# Shaping a minibinder against a coil containing protein

The binder covers a mostly helical surface of its target, a coil containing protein. One target helix offers a hydrophobic strip edged with acidic side chains. Alongside it lie a glycine-bearing turn, a loop with a tyrosine, and a nonpolar patch on another helix.

Target sequence: MPTNYEELSDINKIIYDLFSARWSDDIAKAGIDRMRKQLHKNLTDQLNGYWSGHTAYHLIVDGGFMYDAKSGDKKRLTALGKMFMSSMEKPNANN

The 81-residue starting binder: NVPKLMRILLRQIALMARVRKLPPKVVQRMINAVKRMIRRGDVTPEGIARVFRLVQRIVDRALGDKDAPYTEDDKEDEALN

Predicted complex (target, then binder):
């Protein structure tokens, strides 16, 4: 289980708890960098119009990263989602 | 896992309030939404998800984003605040 949870940033604690609650323990054991990469992929897929399955969709929507959208509606990031995606796109976004 | 989902919700509120310097009135509005969910006995994965979405819409509107979806939950929240 997490040995360094208390050292995680607030957004990384959210990501950790979200994957633990909605995904699987296997990815949580792989570490926060792996969880962040998976979250980035899930959001990127949704923004590109791919369906990732209901588990991945609810992870990002219930985690507060993207708004729930009806079929055909434009998918939009929340403020939290924009902050996360920006952090993944910057060279020094190692936190 | 309702306890983890509640922790995520509350941490998100605190994070956005701090990082984006949200006015106390906006923060109280988000807390009121959580309190309403609890008072109504709606602390379920579905109820928490609705509050997640409402809270994010409150944040986005406070930051000037007028394109956030508008739902019956937003109408109710506006009427109560």
């Amino acid at each position: 289980m997490p040995t360094n949870y208390e050292e995680l940033s607030d957004i990384n604690k959210i990501i950790y708890d979200l994957f633990s609650a909605r995904w699987s323990d296997d990815i949580a054991k792989a570490g926060i960098d792996r969880m962040r990469k998976q979250l980035h992929k899930n959001l990127t897929d949704q923004l590109n119009g791919y369906w990732s399955g209901h588990t991945a969709y609810h992870l990002i929507v219930d985690g507060g990263f993207m708004y729930d959208a009806k079929s055909g509606d434009k998918k939009r990031l929340t403020a939290l989602g924009k902050m996360f995606m920006s952090s993944m796109e910057k060279p020094n976004a190692n936190n | 896992n309702v306890p983890k989902l509640m922790r995520i919700l509350l941490r998100q509120i605190a994070l956005m309030a701090r990082v984006r310097k949200l006015p106390p009135k906006v923060v109280q509005r988000m807390i009121n939404a959580v309190k309403r969910m609890i008072r109504r006995g709606d602390v379920t994965p579905e109820g928490i998800a609705r509050v997640f979405r409402l809270v994010q819409r409150i944040v986005d509107r406070a930051l000037g984003d007028k394109d956030a979806p508008y739902t019956e939950d937003d109408k109710e929240d506006e009427a109560l605040n």

Binder helix 1 runs along the target from Asp10 to Ala21 and reaches its Ala79, Leu80 and Met83. Binder helix 3 and the following loop cover the target's Asp62 to Tyr67 and Arg76 to Ala79. All structures and binding outcomes here are computed, not measured.

Each step alters the reference, meaning the best design so far, and is compared with it. Substitutions are always in the binder, and they carry forward only where stated.

1. Ile8 to Val comes with Arg20 to Tyr. Ile8 rests against target Asp17 and Leu18, while Arg20 has no lasting contact. Does this variant show enhanced affinity over the starting design? Result: Yes, predicted affinity is enhanced, and both substitutions carry forward. Val8 keeps the same partners, Tyr20 lies on target Ala79 and Met83, and binder Met16 and Val19 also reach that methionine. Better coverage of the nonpolar patch may help, though neither substitution is tested alone.

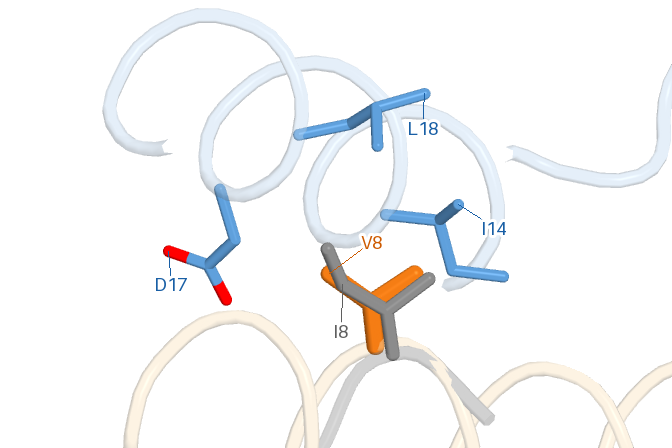
Ile8 to Val near target Ile14, Asp17 and Leu18, with the old side chain gray, the new one orange and target residues blue. Each close-up shows one of several predicted models, with close polar atoms joined by dashes; the description keeps to bonds found in a majority of the models.

2. Gln12 to Ala comes with Arg53 to Asn. Gln12 hydrogen-bonds to the target's Gly63 backbone and touches its Leu80, and Arg53 forms a salt bridge with target Asp62. What happens to binding? Result: It is predicted to go up, and both substitutions join the reference. Ala12 only grazes target Ile14 and Leu80, Asn53 hydrogen-bonds to the target's Val61 backbone, and binder Phe52 gains target Gly64 and Leu80. Smaller side chains may let the helices settle differently, but the credit belongs to the pair.

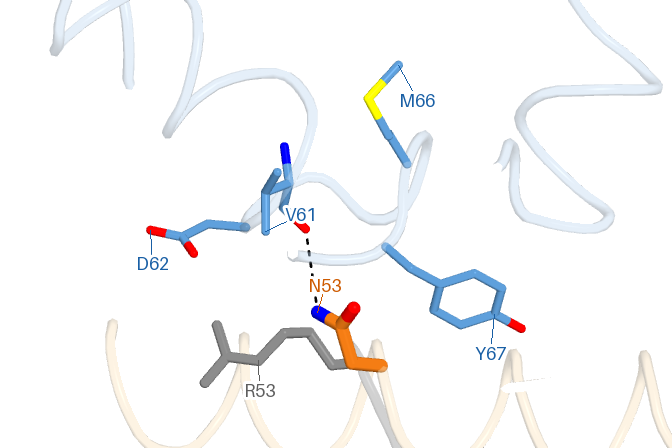
Arg53 to Asn, with target Val61, Asp62, Met66 and Tyr67.

3. Arg7 to Gln comes with Ala12 to Gly. Arg7 hydrogen-bonds to target Tyr5 and pairs with target Asp17, while Ala12 makes only light contact. Could this cost the binder some grip? Result: No, the modelled grip stays as before. Gln7 keeps the hydrogen bond without the salt bridge, and Gly12 brushes target Ile14. That charge pair appears dispensable.

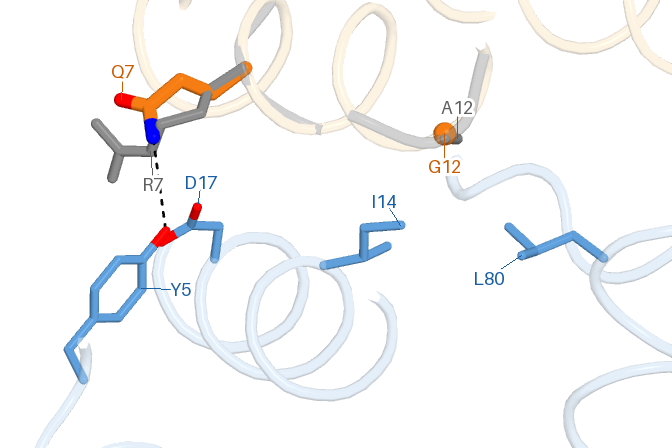
Arg7 to Gln and Ala12 to Gly, with target Tyr5, Ile14, Asp17 and Leu80.

4. Tyr20 to Asn removes a ring that covers target Ala79 and Met83 and hydrogen-bonds to the alanine's backbone. Does this weaken or strengthen the association? Result: Neither, by prediction. Asn20 scarcely reaches target Met83, which cautions against crediting the tyrosine alone for step 1.

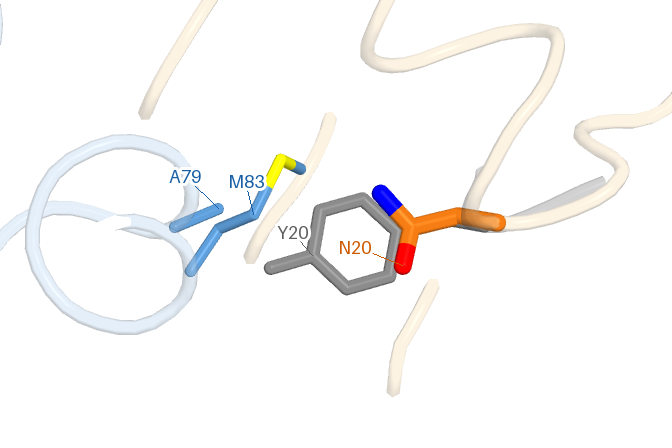
Tyr20 to Asn, with target Ala79 and Met83.

5. Lys4 to Glu reverses a charge. Lys4 hydrogen-bonds to the target's Ser20, touches its Ala21 and pairs with its Asp25. Where does the variant stand? Result: Level with the reference in predicted binding. Glu4 only skims target Asp17 and Ala21. The lysine's contacts probably add little, as is common for polar pairs that compete with water.

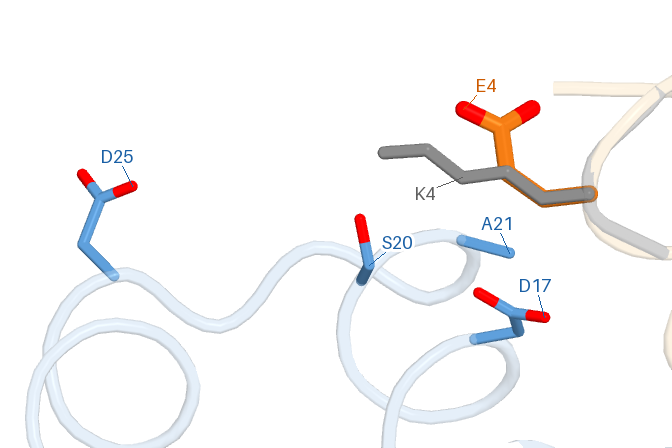
Lys4 to Glu, with target Asp17, Ser20, Ala21 and Asp25.

6. Arg7 to Lys comes with Asp67 to Glu. Arg7 engages target Tyr5 and Asp17, and Asp67, in the binder's loop, grazes target Arg76. Is this a stronger or weaker binder? Result: Neither; computed binding is comparable. Lys7 keeps the salt bridge but loses the tyrosine, while Glu67 gains a salt bridge and a backbone hydrogen bond with target Arg76. These changes may be minor, or they may cancel.

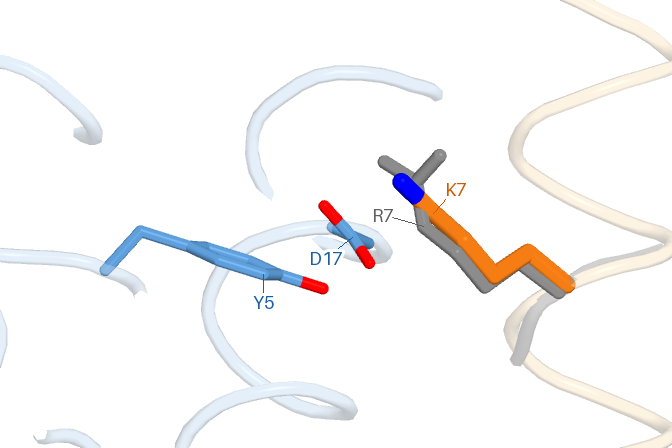
Arg7 to Lys, with target Tyr5 and Asp17.

7. Asp60 to Gly comes with Leu63 to Tyr in helix 3. Asp60 hydrogen-bonds to the target's Tyr67 and Ala79 backbone, and Leu63 brushes that alanine. Is affinity enhanced over the reference? Result: No, predicted affinity is comparable. Gly60 loses those bonds and Tyr63 finds no stable partner. Binder Asp65 and Ala68 now meet target Tyr67, so the loop may compensate.

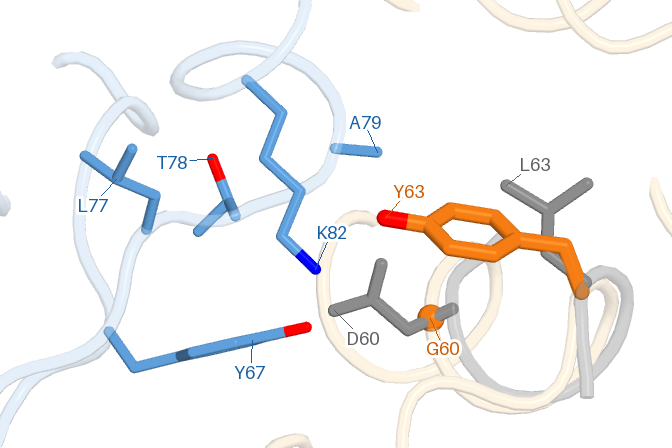
Asp60 to Gly and Leu63 to Tyr, with target Tyr67, Leu77, Thr78, Ala79 and Lys82.

8. Lys4 to Glu returns with Arg11 to Phe. Lys4 meets target Ser20, Ala21 and Asp25. Arg11 lies across target Asp10, Lys13 and Ile14, forming a salt bridge with the aspartate. What happens to binding? Result: It is predicted to go down. Glu4 again makes little contact, and Phe11 keeps target Lys13 and Ile14 but leaves Asp10. Since Glu4 alone is neutral, the likelier cause is Phe11, whose ring offers little to an acidic neighbor.

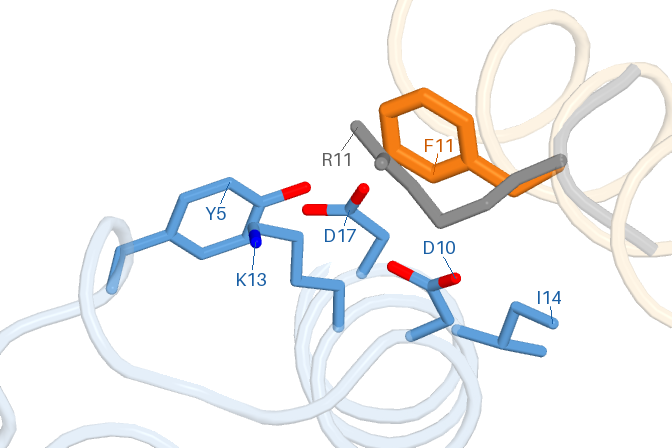
Arg11 to Phe, with target Tyr5, Asp10, Lys13, Ile14 and Asp17.

9. Arg11 to Thr comes with Asn53 to Arg. Arg11 pairs with target Asp10, and Asn53 bonds to the target's Val61 backbone. Could this loosen the grip? Result: No, the predicted grip holds steady. Thr11 sits against target Asp10 and Ile14, and Arg53 regains its salt bridge to target Asp62. Threonine may offset the lost charge pair by staying in contact while removing a positive charge near target Lys13.

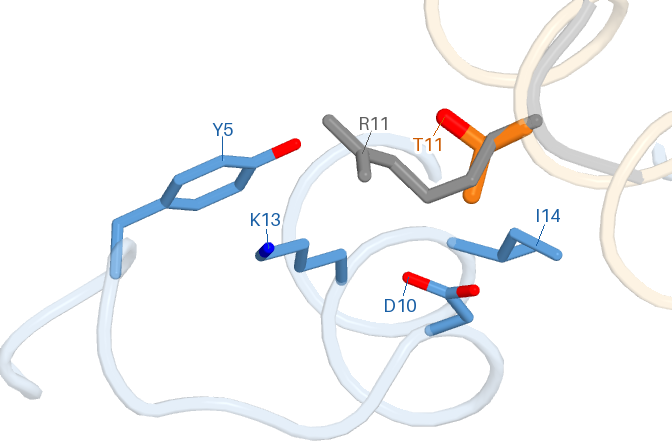
Arg11 to Thr, with target Tyr5, Asp10, Lys13 and Ile14.

10. Leu15 to Met comes with Asn53 to Met. Leu15 nestles against target Ile11 and Met83, and Asn53 bonds to the target's Val61 backbone. Does the association weaken or strengthen? Result: It is expected to do neither. Met15 adds target Asp10 and Ile14, while Met53 trades the hydrogen bond for contact with target Tyr67. Either hydrophobic side chain seems adequate at position 15.

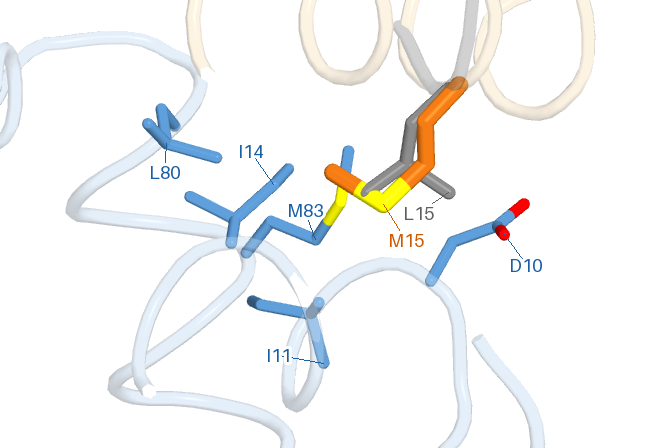
Leu15 to Met, with target Asp10, Ile11, Ile14, Leu80 and Met83.

11. Arg11 to Asn comes with Ala49 to Tyr. Arg11 spans target Asp10, Lys13 and Ile14, and Ala49 touches target Asp62. Where does this variant stand? Result: Behind the reference in predicted binding. Asn11 retains only target Ile14. Tyr49 hydrogen-bonds to target Arg22, which loses its contacts with binder Leu5 and Pro45. Leaving target Asp10 echoes step 8, but the bulky tyrosine could also be responsible.

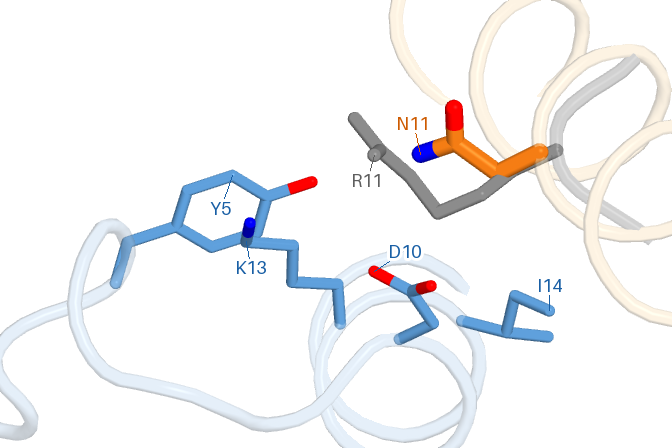
Arg11 to Asn, with target Tyr5, Asp10, Lys13 and Ile14.

12. Tyr20 to Trp comes with Arg57 to Leu. Tyr20 covers target Ala79 and Met83, and Arg57 lies against target Tyr67 with a backbone hydrogen bond. Is this a stronger or weaker binder? Result: Weaker, by prediction. Both new residues keep the packing but lose the hydrogen bonds, and binder Asn53 releases target Val61. Position 20 tolerates asparagine, which casts suspicion on Leu57, although tryptophan's bulk may matter too.

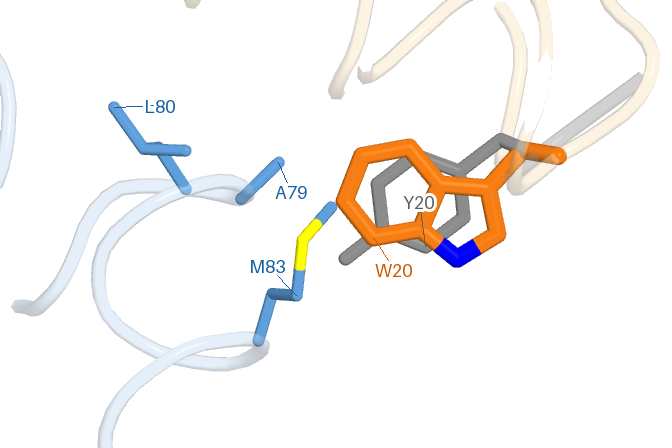
Tyr20 to Trp, with target Ala79, Leu80 and Met83.

13. Ala49 to Ile comes with Asp67 to Ala. Ala49 touches target Asp62, and Asp67 grazes target Arg76. Does the variant show enhanced affinity? Result: No, computed affinity is comparable. Both positions keep their partners, and some contacts elsewhere lapse, including binder Asn53's bond to target Val61. Losing that bond is thus unlikely to explain step 12 by itself.

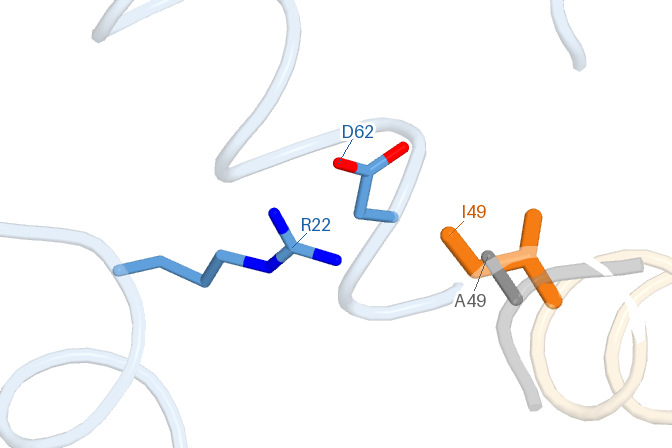
Ala49 to Ile, with target Arg22 and Asp62.

14. Phe52 to Ile replaces a ring in helix 3 that rests on target Gly63, Gly64 and Leu80. What happens to binding? Result: It is predicted to go up, and Ile52 enters the reference. Ile52 touches only target Gly63, but binder Met16 now reaches target Leu80 and Met83, and binder Arg7 settles against target Asp17. The smaller, branched side chain may fit the glycine turn while leaving helix 1 room to pack.

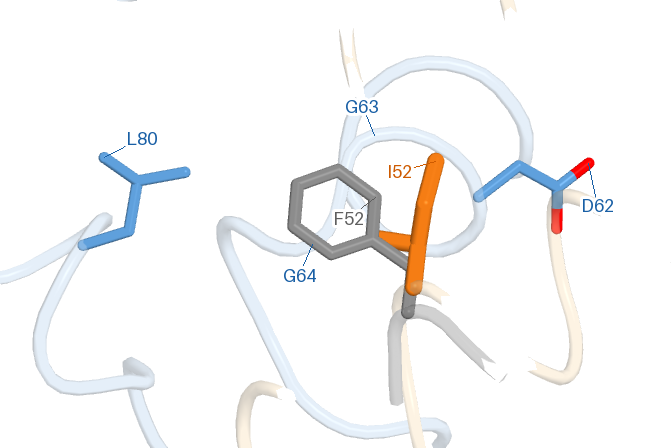
Phe52 to Ile, with target Asp62, Gly63, Gly64 and Leu80.

15. Ala49 to Lys comes with Ile52 to His. The old residues touch target Asp62 and Gly63, respectively. Could this cost some grip? Result: Yes, the modelled grip loosens. Lys49 adds a salt bridge to target Asp68, His52 shifts to target Gly64, and binder Met16 loses target Met83. A polar ring may undo the fit that isoleucine allows, though the lysine's share is unknown.

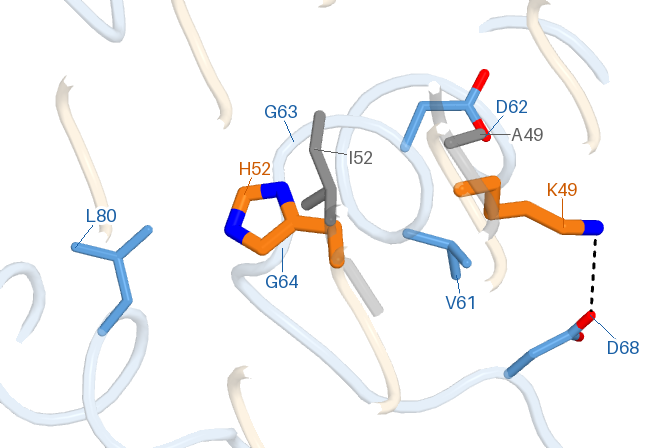
Ile52 to His and Ala49 to Lys, with target Val61, Asp62, Gly63, Gly64, Asp68 and Leu80.

16. Asp67 to Lys reverses a loop charge in light contact with target Arg76. Does this weaken or strengthen the association? Result: Neither is predicted. Lys67 makes a backbone hydrogen bond with that arginine. With glutamate and alanine also tolerated, side-chain charge seems unimportant here.

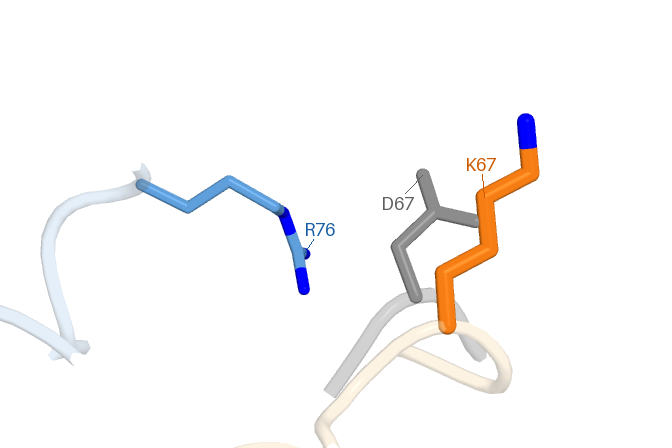
Asp67 to Lys, with target Arg76.

17. Arg18 to Lys comes with Pro69 to Glu. Arg18 pairs with target Asp10, and Pro69 leans on target Tyr67. Where does the variant stand? Result: Behind the reference in computed binding. Lys18 preserves the salt bridge, whereas Glu69 leaves the tyrosine and only skims target Arg76. Proline stacks well on aromatic rings and stiffens loops, so its loss is a plausible cause, though not an isolated one.

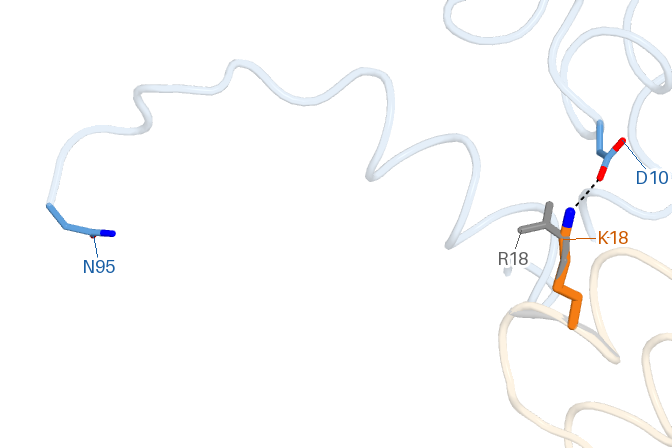
Arg18 to Lys, with target Asp10 and Asn95.

18. Leu5 to Phe comes with Ala12 to Ile. Leu5 touches target Ala21, and Ala12 brushes target Ile14. Is this a stronger or weaker binder? Result: Neither; predicted binding is comparable. Phe5 reaches target Leu18, Arg22 and Asp62, and Ile12 meets target Ile14 and Leu80. Binder Lys4, Arg7 and Arg11 each lose some packing, so the added bulk may simply redistribute contact.

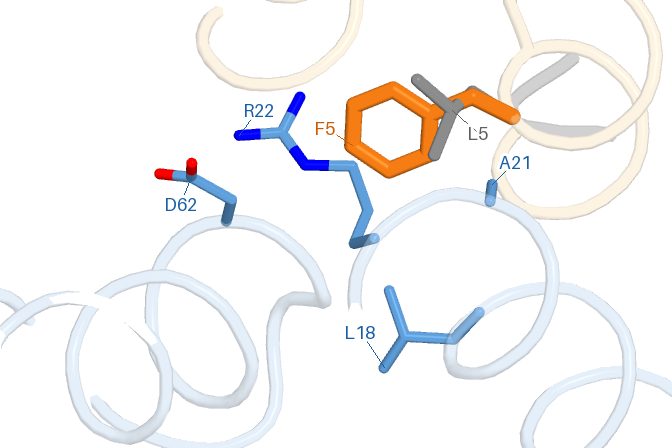
Leu5 to Phe, with target Leu18, Ala21, Arg22 and Asp62.

19. Arg11 to Thr comes with Val59 to Thr. Arg11 spans target Asp10, Lys13 and Ile14, and Val59 grazes target Ala79. Is affinity enhanced? Result: No, it is predicted to be comparable. Thr59 remains marginal, and Thr11 again rests on target Asp10 and Ile14. As in step 9, contact with the aspartate seems to matter more than a salt bridge from this position.

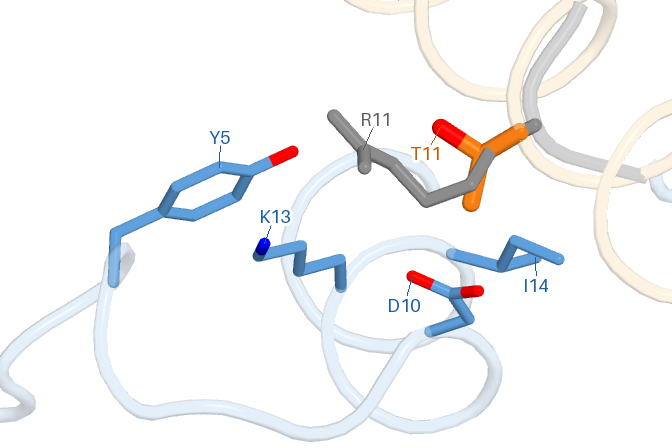
Arg11 to Thr, beside target Tyr5, Asp10, Lys13 and Ile14.

The best design overall is the step 14 variant, predicted to bind far better than the start. It carries Ile8 to Val, Gln12 to Ala, Arg20 to Tyr, Phe52 to Ile and Arg53 to Asn.

Its sequence: NVPKLMRVLLRAIALMARVYKLPPKVVQRMINAVKRMIRRGDVTPEGIARVINLVQRIVDRALGDKDAPYTEDDKEDEALN

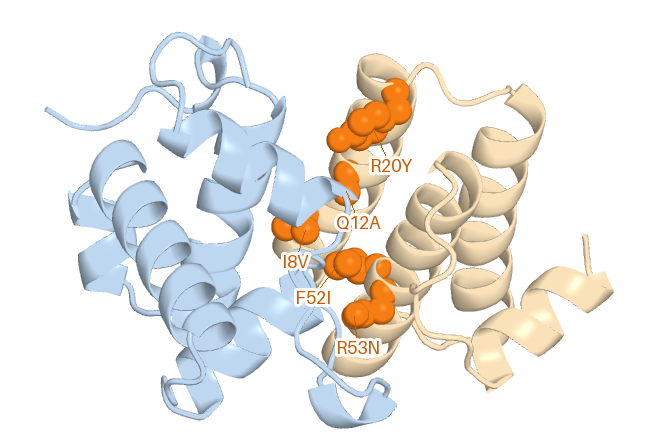
The whole final complex, with the target pale blue, the binder pale orange and side chains that differ from the start as orange spheres.

What does this target want from a binder? Along helix 1, the predictions favor a moderately sized hydrophobic face: Val8 on target Leu18, and Leu15, Met16 and Val19 over the patch formed by target Ile11, Leu80 and Met83. Alanine suffices at position 12, and tyrosine or asparagine at 20. Target Asp10 is best kept engaged, with Arg18 supplying a positive charge and arginine or threonine at binder position 11 lying against it.

Along helix 3, the clearest preference is isoleucine over phenylalanine at position 52, facing target Gly63. The favored design also places Asn53 and Gln56 where they can hydrogen-bond to the target's backbone, and holds target Tyr67 with Arg57 and Pro69.

The predictions argue against phenylalanine at binder position 11. They also disfavor Asn11 with Tyr49, Trp20 with Leu57, Lys49 with His52, and Lys18 with Glu69, without showing which member of each pair is at fault. Changing the charge at binder positions 4, 7 or 67 makes little predicted difference, and extra contacts do not reliably help, so fit appears to be a better guide than added bulk or salt bridges.